A nanobody against an actinomycete nuclear transport factor 2 family protein

The starting design was a 126-residue nanobody, modelled against a nuclear transport factor 2 family protein from Actinomycetes. All the structures and binding outcomes described here came from computer prediction, and none was measured.

Target sequence: MSTPATVLTPSTESASEALRSLYTALAAGDVAGVTARLHPDVVVVEPHELPYGGIHQGRDAFLHNVLGVMMSHAAVTLETFELYEGADGATGVLHGTLTAHTSGEQLPLHMVEVHRITDGRSTRMEIYLENPAALAAFYRRNPAPASA

Starting nanobody: QVQLVESGGGLVQAGDSLRLSCAASGRTDGIYAMAWFRQAPGKEREFVAAIQWFGDSTYYADSVRGRFTISKDNAKNTVNLRMNSLKSEDTAIYYCAAIERFGVALGAPPSAYDYWGQGTQVTVSS

Backbone model:
Amino acid sequence: MSTPATVLTPSTESASEALRSLYTALAAGDVAGVTARLHPDVVVVEPHELPYGGIHQGRDAFLHNVLGVMMSHAAVTLETFELYEGADGATGVLHGTLTAHTSGEQLPLHMVEVHRITDGRSTRMEIYLENPAALAAFYRRNPAPASA
Amino acid sequence: QVQLVESGGGLVQAGDSLRLSCAASGRTDGIYAMAWFRQAPGKEREFVAAIQWFGDSTYYADSVRGRFTISKDNAKNTVNLRMNSLKSEDTAIYYCAAIERFGVALGAPPSAYDYWGQGTQVTVSS
Repeated sequence: MSTPATVLTPSTESASEALRSLYTALAAGDVAGVTARLHPDVVVVEPHELPYGGIHQGRDAFLHNVLGVMMSHAAVTLETFELYEGADGATGVLHGTLTAHTSGEQLPLHMVEVHRITDGRSTRMEIYLENPAALAAFYRRNPAPASA
Repeated sequence: QVQLVESGGGLVQAGDSLRLSCAASGRTDGIYAMAWFRQAPGKEREFVAAIQWFGDSTYYADSVRGRFTISKDNAKNTVNLRMNSLKSEDTAIYYCAAIERFGVALGAPPSAYDYWGQGTQVTVSS
């Protein structure tokens, strides 16, 4: 082993590694994997233009009122993500595609997520969209499938 | 790791109503959607209704739309099927099923479902 004597053994996951785990789970559709990377009290801030715009308090609120609403309109494919380590979290730059369930219409999704990360879990997520008006219009053109 | 148990089946007359319930237990934190399927003697299992677990979206087979209502109680980990105006053609074993992955459209075929209950018999006599 050629490790220098003064090198400390890494013992903790970086914020970028935690965020990579979150996005890997998201790309795989792994609900349990996504849930494991969100603090129960996570605060999520969405662009006000969206039907789920504003501040969401808690993991359950995010899953039900943000992710659930988005998925009711369209399938989401996460194509690429890039990660940038910050002082108390990490930032993800994401490219994906929405495909409307009813029409098959596709919309490119380009966004930035700024995460505050503590003990491998996101405690705050701020969502910034390249074109929030286009996404809001996409949802209006493509309502969730009819209920009974 | 997820167990699904149906209840509420029975023998009823055409035109009657029944309410089925499905209780989920085990590792339920990964459930995206739950659904009801049914299988009549000599036929393949067919989709009845589905509901998104993290949201309010529902989807129904054409044969039951307007007569059946799917609903959920996330706190109790249950999904229910209220069946009104029952017909003899509704006679079947009714199965509860769950999808563990998001991104799957409601109304997906049986192969998309990860967990299945044992079924409950509904018999509609004329």

Residues are numbered sequentially along each chain, without an antibody numbering scheme. In CDR3, the nanobody's F102 lay against a largely hydrophobic patch formed by target L26, G29, V31, V34 and M71, and its backbone hydrogen-bonded to that of G29. Y32 in CDR1 also rested on target M71. In CDR2, F54 covered target V31, L63 and H64, Q52 packed against target G68 and hydrogen-bonded to its backbone, and S57 met target S72. The framework residue Y60 reached S147 and A148 at the target's C-terminus. Every substitution below was made in the nanobody.

Step 1. Y32R, S57K and T58S together were predicted to be severely damaging relative to the starting design. No reliable pose emerged, so the new contacts could not be read. Y32 had packed on target M71 and S57 on target S72, while T58 had only grazed the target's tail. Long, charged side chains may have suited the first two sites poorly, but none of the changes was tested alone.

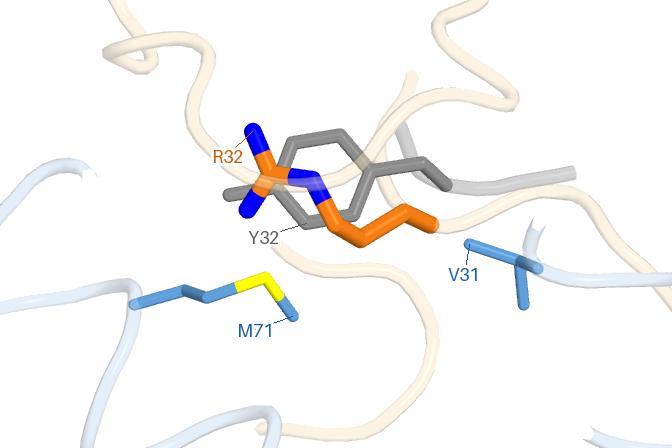
Y32R is shown near target V31 and M71, with the old side chain gray, the new one orange and target residues blue, as in the other close-ups. The close-ups each come from a single predicted structure, whose polar contacts are dashed; the discussion ignores those that don't recur across predictions.

Step 2. Predicted binding was stronger with Y32F, W53K and Y59F, and this variant became the current lead. F32 kept target M71 and added V31, while F59 packed on target P145, where the tyrosine had made no steady contact. K53, like the tryptophan, only brushed target H64, and Q52 stopped packing on target G68. Removing the hydroxyls plausibly helped both rings settle against nonpolar groups, although the credit could not be divided.

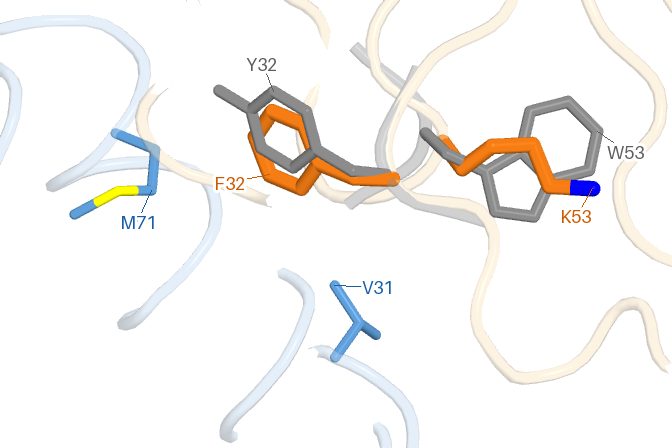
Y32F and W53K are shown with target V31 and M71.

Step 3. K53L, G103S and A105L had a strongly negative predicted effect. The original residues had made only glancing contacts: K53 with target H64, G103 with target M71 and A75, and A105 with target H101. The variant could not be placed with confidence. Added bulk in CDR3 may have disturbed the loop around F102, but the contacts did not establish a cause.

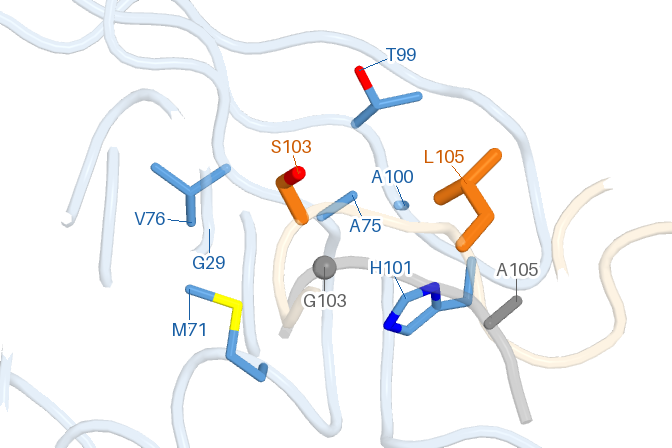
A105L and G103S are shown with target G29, M71, A75, V76, T99, A100 and H101.

Step 4. The combination of S57N, T58V and F102L was predicted to impair binding. L102 retained the backbone hydrogen bond to target G29 and the packing on G29, V31 and M71, but lost L26, V34 and L67, which the phenylalanine had reached. F32 also came off target V31. N57 still met target S72 and V58 remained peripheral, so poorer filling of the hydrophobic patch by leucine seemed the likeliest explanation.

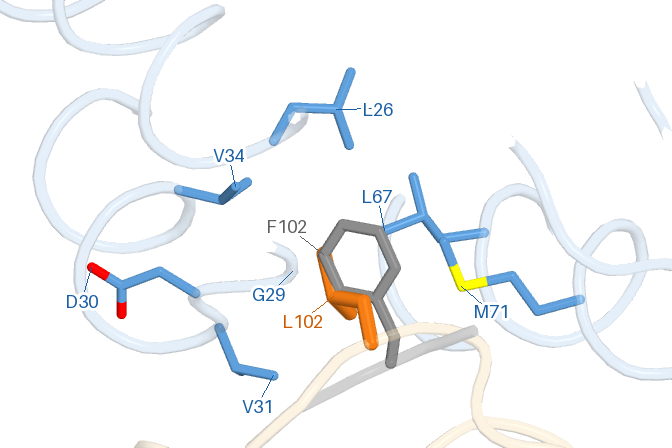
F102L is shown among target L26, G29, D30, V31, V34, L67 and M71.

Step 5. S57G alone was predicted to be advantageous and was carried into the current lead. The serine had packed on target S72, whereas glycine hardly touched it, and Q52 gained packing on target M71. Giving up a contact therefore came with a better prediction, perhaps because the missing side chain or the more flexible backbone let CDR2 settle against the target's helix.

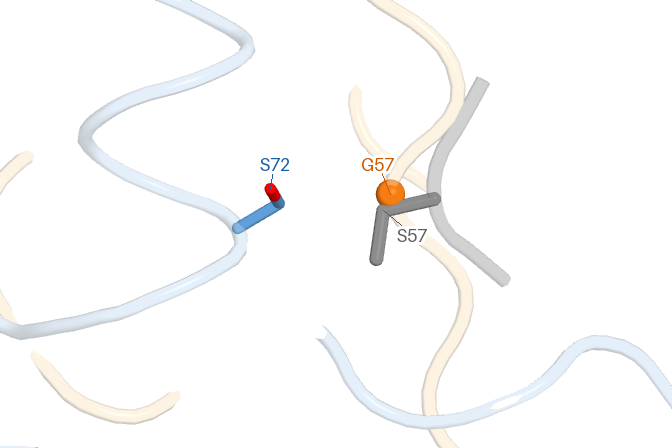
S57G is shown beside target S72.

Step 6. With F32Y, T58I and E100W, predicted binding was much weaker, and no dependable pose was found. F32 had lain on target V31 and M71, T58 had skimmed the target's tail, and E100 had sat at the edge of target G29, D30 and V31. Restoring the hydroxyl or forcing a tryptophan against that loop could each have been costly.

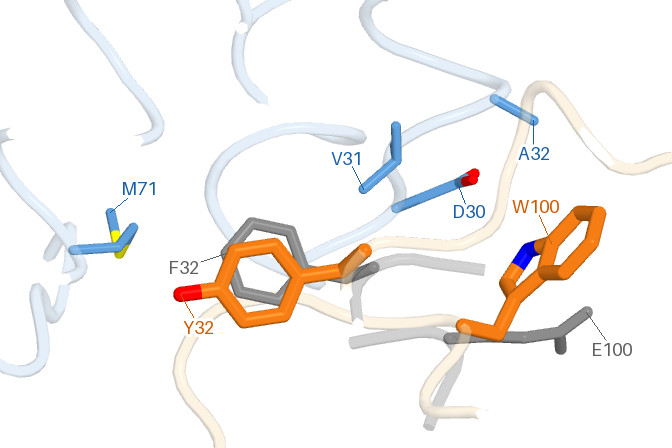
F32Y and E100W are shown with target D30, V31, A32 and M71.

Step 7. G30E, A105D and A112V were predicted to improve binding, and all three entered the current lead. Their own contacts did not explain the gain. E30 lost the glycine's faint contact with target V31 and A32, D105 grazed target A75 and H101 just as alanine had, and position 112 had no steady contact before or after. An indirect effect on loop shape or overall charge was possible.

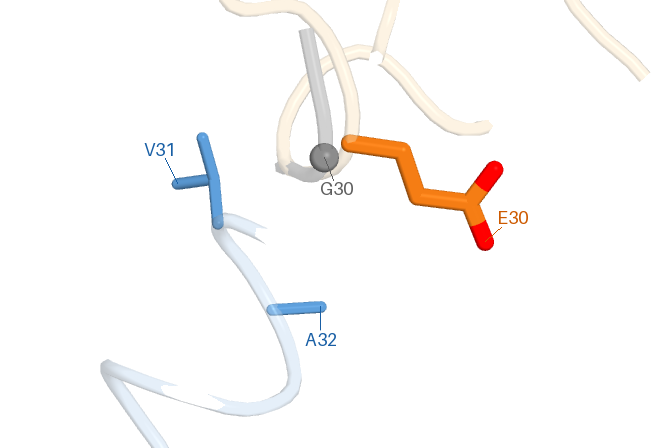
G30E is shown with target V31 and A32.

Step 8. E30G, Q52Y and G57S proved highly damaging in the prediction, leaving no trustworthy pose. In the current lead, Q52 hydrogen-bonded to the backbone of target G68 and S72 and packed on M71 and S72. A rigid tyrosine ring would be unlikely to reproduce the bonds of that amide. However, G57S also undid a favorable change and E30G reversed part of another, so Q52Y could not take all the blame.

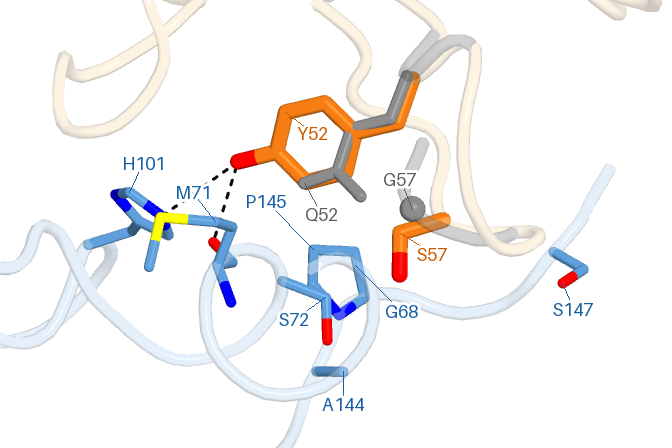
Q52Y and G57S are shown with target G68, M71, S72, H101, A144, P145 and S147.

Step 9. The predicted effect of Q52R, F59Y and G103S was sharply negative, and the pose was again uncertain. Besides Q52 and its hydrogen bonds, these changes involved F59, which packed on target S72, H101 and P145, and G103, whose backbone bonded to that of target V76. Each position received a larger side chain, and any of them might have spoiled a close fit.

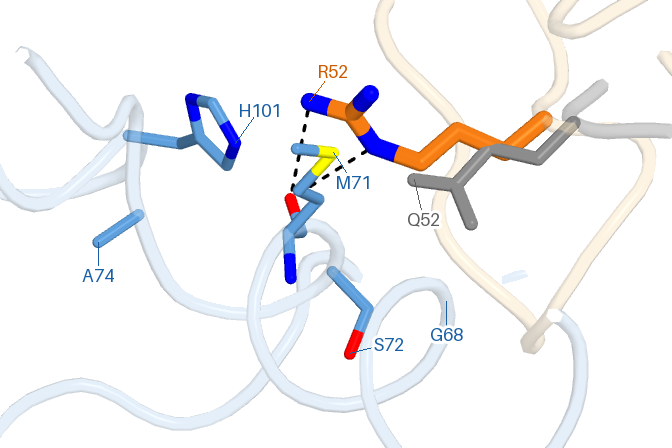
Q52R is shown with target G68, M71, S72, A74 and H101.

Step 10. V104L was predicted to be tolerated, with essentially no change, and the current lead kept its valine. Both side chains made only light contact with target A75 and H101. This position apparently had room for a slightly larger aliphatic group but gained nothing from it.

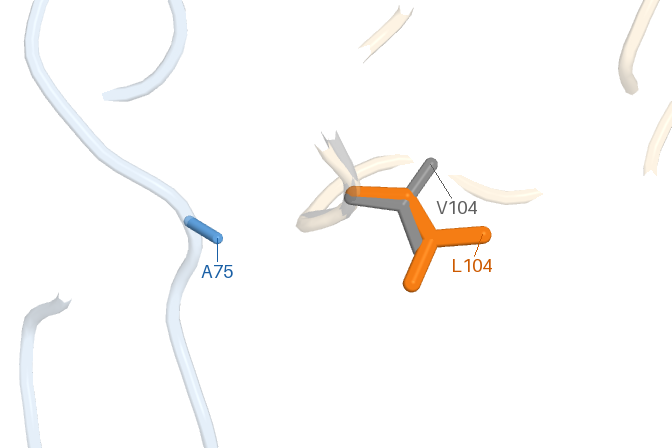
V104L is shown beside target A75.

Step 11. G103E by itself was predicted to impair binding severely. The backbone hydrogen bond to target V76 disappeared, and the glutamate found no steady partner. F32 lost target V31 and F102 lost target L26, while new packing of Y60 on target S147 and of V104 on target A75 did not compensate. A side chain here seemed to prevent the close approach of the two backbones and to unsettle the neighboring hydrophobic contacts.

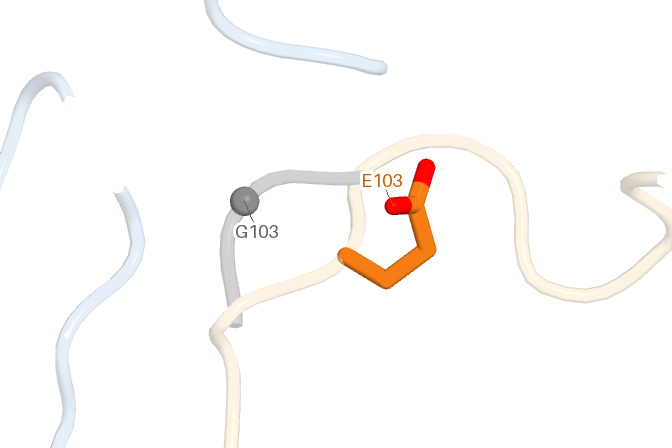
G103E is shown with the old binder laid onto the new pose, with no target residue close enough to be drawn.

Step 12. Predicted binding was weaker with F59K. The phenyl ring had packed on target S72, H101 and P145, and lysine held none of them steadily. A flexible, charged chain was presumably a poor replacement for a flat nonpolar surface next to histidine and proline rings.

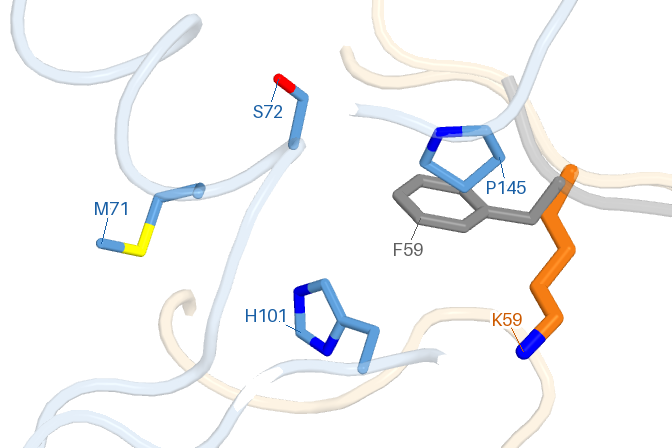
F59K is shown with target M71, S72, H101 and P145.

Step 13. G103A was predicted to be very damaging, although it added only a methyl group. Alanine brushed target M71 and V76 but lost the backbone bond to V76. F102 no longer packed on target D30, and the hydrogen bond from G55 to target H64 switched to that residue's backbone. Since alanine and glutamate both broke the V76 bond, the problem was probably space or backbone geometry more than charge.

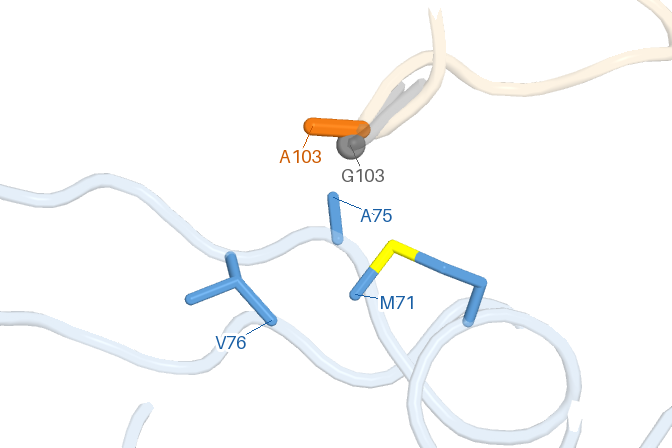
G103A is shown with target M71, A75 and V76.

Step 14. For F32Y, R101T and V104L, the predicted effect was strongly negative. Y32 kept target M71 but lost V31, T101 packed on target G29 as arginine had, and L104 grazed only target H101. Further away, Q52 lost its packing on target M71 and its bond to S72, and F59 came off target H101. V104L had been neutral alone, which pointed toward the other two substitutions, and tyrosine had also missed target V31 in the starting design.

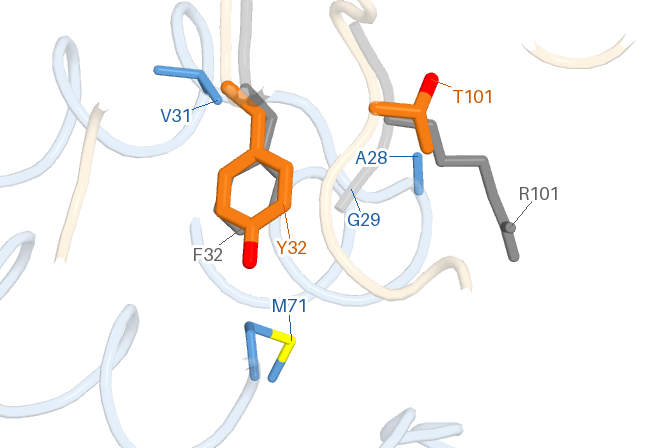
F32Y and R101T are shown with target A28, G29, V31 and M71.

Step 15. Q52G, G55T and T58V were predicted to weaken binding greatly, and the model could not settle on a pose. All three original residues had made hydrogen bonds: Q52 to the backbone of target G68 and S72, G55 through its own backbone to target H64, and T58 to the backbone of target A146. The changes removed an amide and a hydroxyl and restricted a flexible glycine position, so several polar anchors may have gone at once.

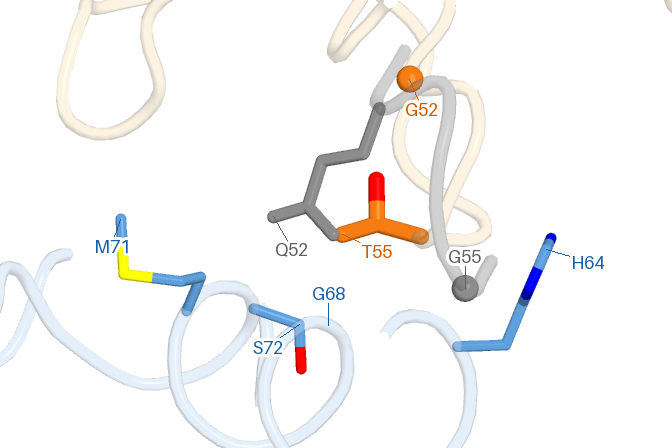
Q52G and G55T are shown with target H64, G68, M71 and S72.

Step 16. Predicted binding became far weaker with F54N, F59H and E100R. N54 retained target L63 but lost the phenylalanine's packing on V31 and H64, and H59 made no steady contact. R100, like the glutamate, only skirted target G29 and V31. F32 also lost target V31, and Q52 stopped packing on target S72. Exchanging two phenyl rings for smaller, polar groups looked more consequential than the charge reversal.

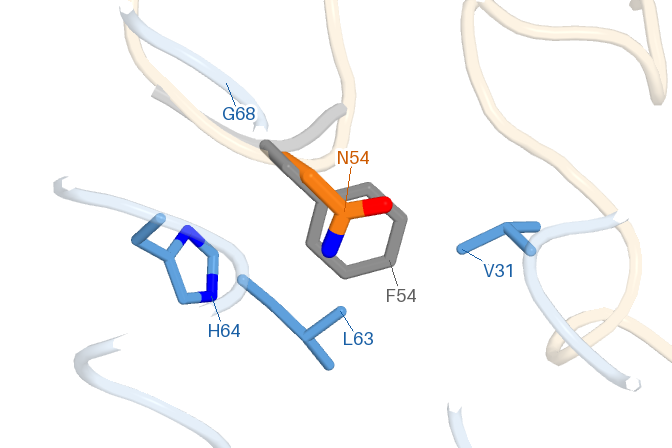
F54N is shown with target V31, L63, H64 and G68.

Step 17. F59Y, F102M and D105A were predicted to be markedly damaging. Methionine preserved the backbone bond to target G29 and all of the phenylalanine's packing except that on D30. Y59 kept target P145 but lost S72 and H101, and A105 lost a faint contact with target A75. These modest differences did not fully explain so large a drop, although the tyrosine's losses were consistent with a hydroxyl being unwelcome at position 59.

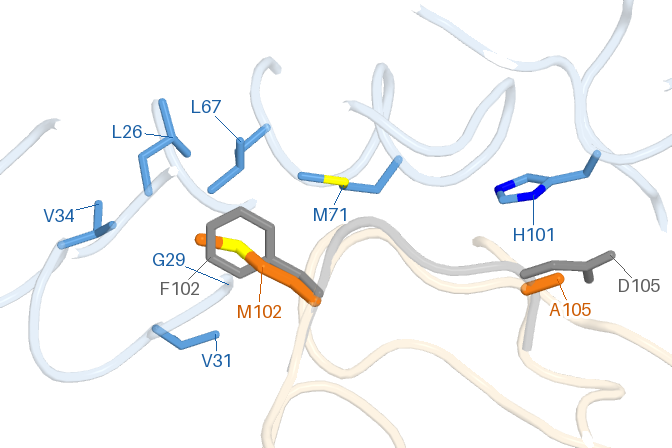
F102M and D105A are shown with target L26, G29, V31, V34, L67, M71 and H101.

Step 18. G57L, F59R and G103L were predicted to impair binding heavily. L57 gained packing on target S72 and P145, but neither R59 nor L103 held a steady contact. E100 formed a backbone bond with target V31, and V104 packed on target A75 and bonded to target H101. Meanwhile, F32 lost target V31, and Q52 lost its bond to target G68 and its packing on M71. The interface appeared to have shifted, with the new contacts failing to make up for the old.

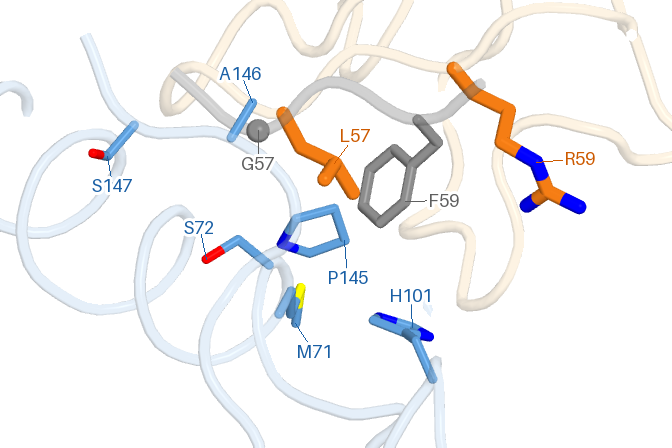
F59R and G57L are shown with target M71, S72, H101, P145, A146 and S147.

The best design overall was the one from step 7, carrying G30E, Y32F, W53K, S57G, Y59F, A105D and A112V. Its interface was modelled with confidence, and its predicted binding was far stronger than that of the start.

Final nanobody: QVQLVESGGGLVQAGDSLRLSCAASGRTDEIFAMAWFRQAPGKEREFVAAIQKFGDGTFYADSVRGRFTISKDNAKNTVNLRMNSLKSEDTAIYYCAAIERFGVDLGAPPSVYDYWGQGTQVTVSS

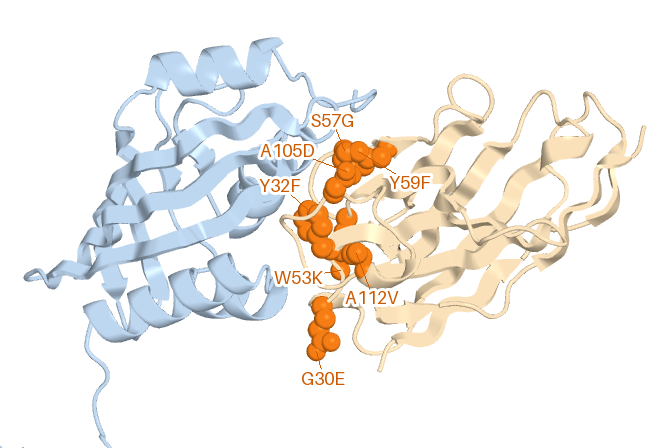
The whole final complex is shown with the target pale blue, the binder pale orange and the side chains that differ from the start as orange spheres.

Against this target, the predictions favored a group of phenylalanines on a mostly nonpolar surface. The nanobody's F102 covered the patch around target L26, V31, V34, L67 and M71, F32 bridged V31 and M71, F54 lay on V31, L63 and H64, and F59 met S72, H101 and P145. Around these rings, the favored design hydrogen-bonded mainly to the target's backbone: Q52 to G68 and S72, T58 to A146, F102 to G29 and G103 to V76, with G55 also bonding to target H64.

The clearest evidence came from single substitutions, which favored glycine at nanobody positions 103 and 57, preferred phenylalanine to lysine at 59, and allowed valine or leucine at 104. The predictions argued against even a small side chain at 103. Less directly, since the changes came in groups, they also argued against replacing Q52, restoring tyrosine at 32 or 59, and trading the rings at 54 and 102 for polar or aliphatic side chains.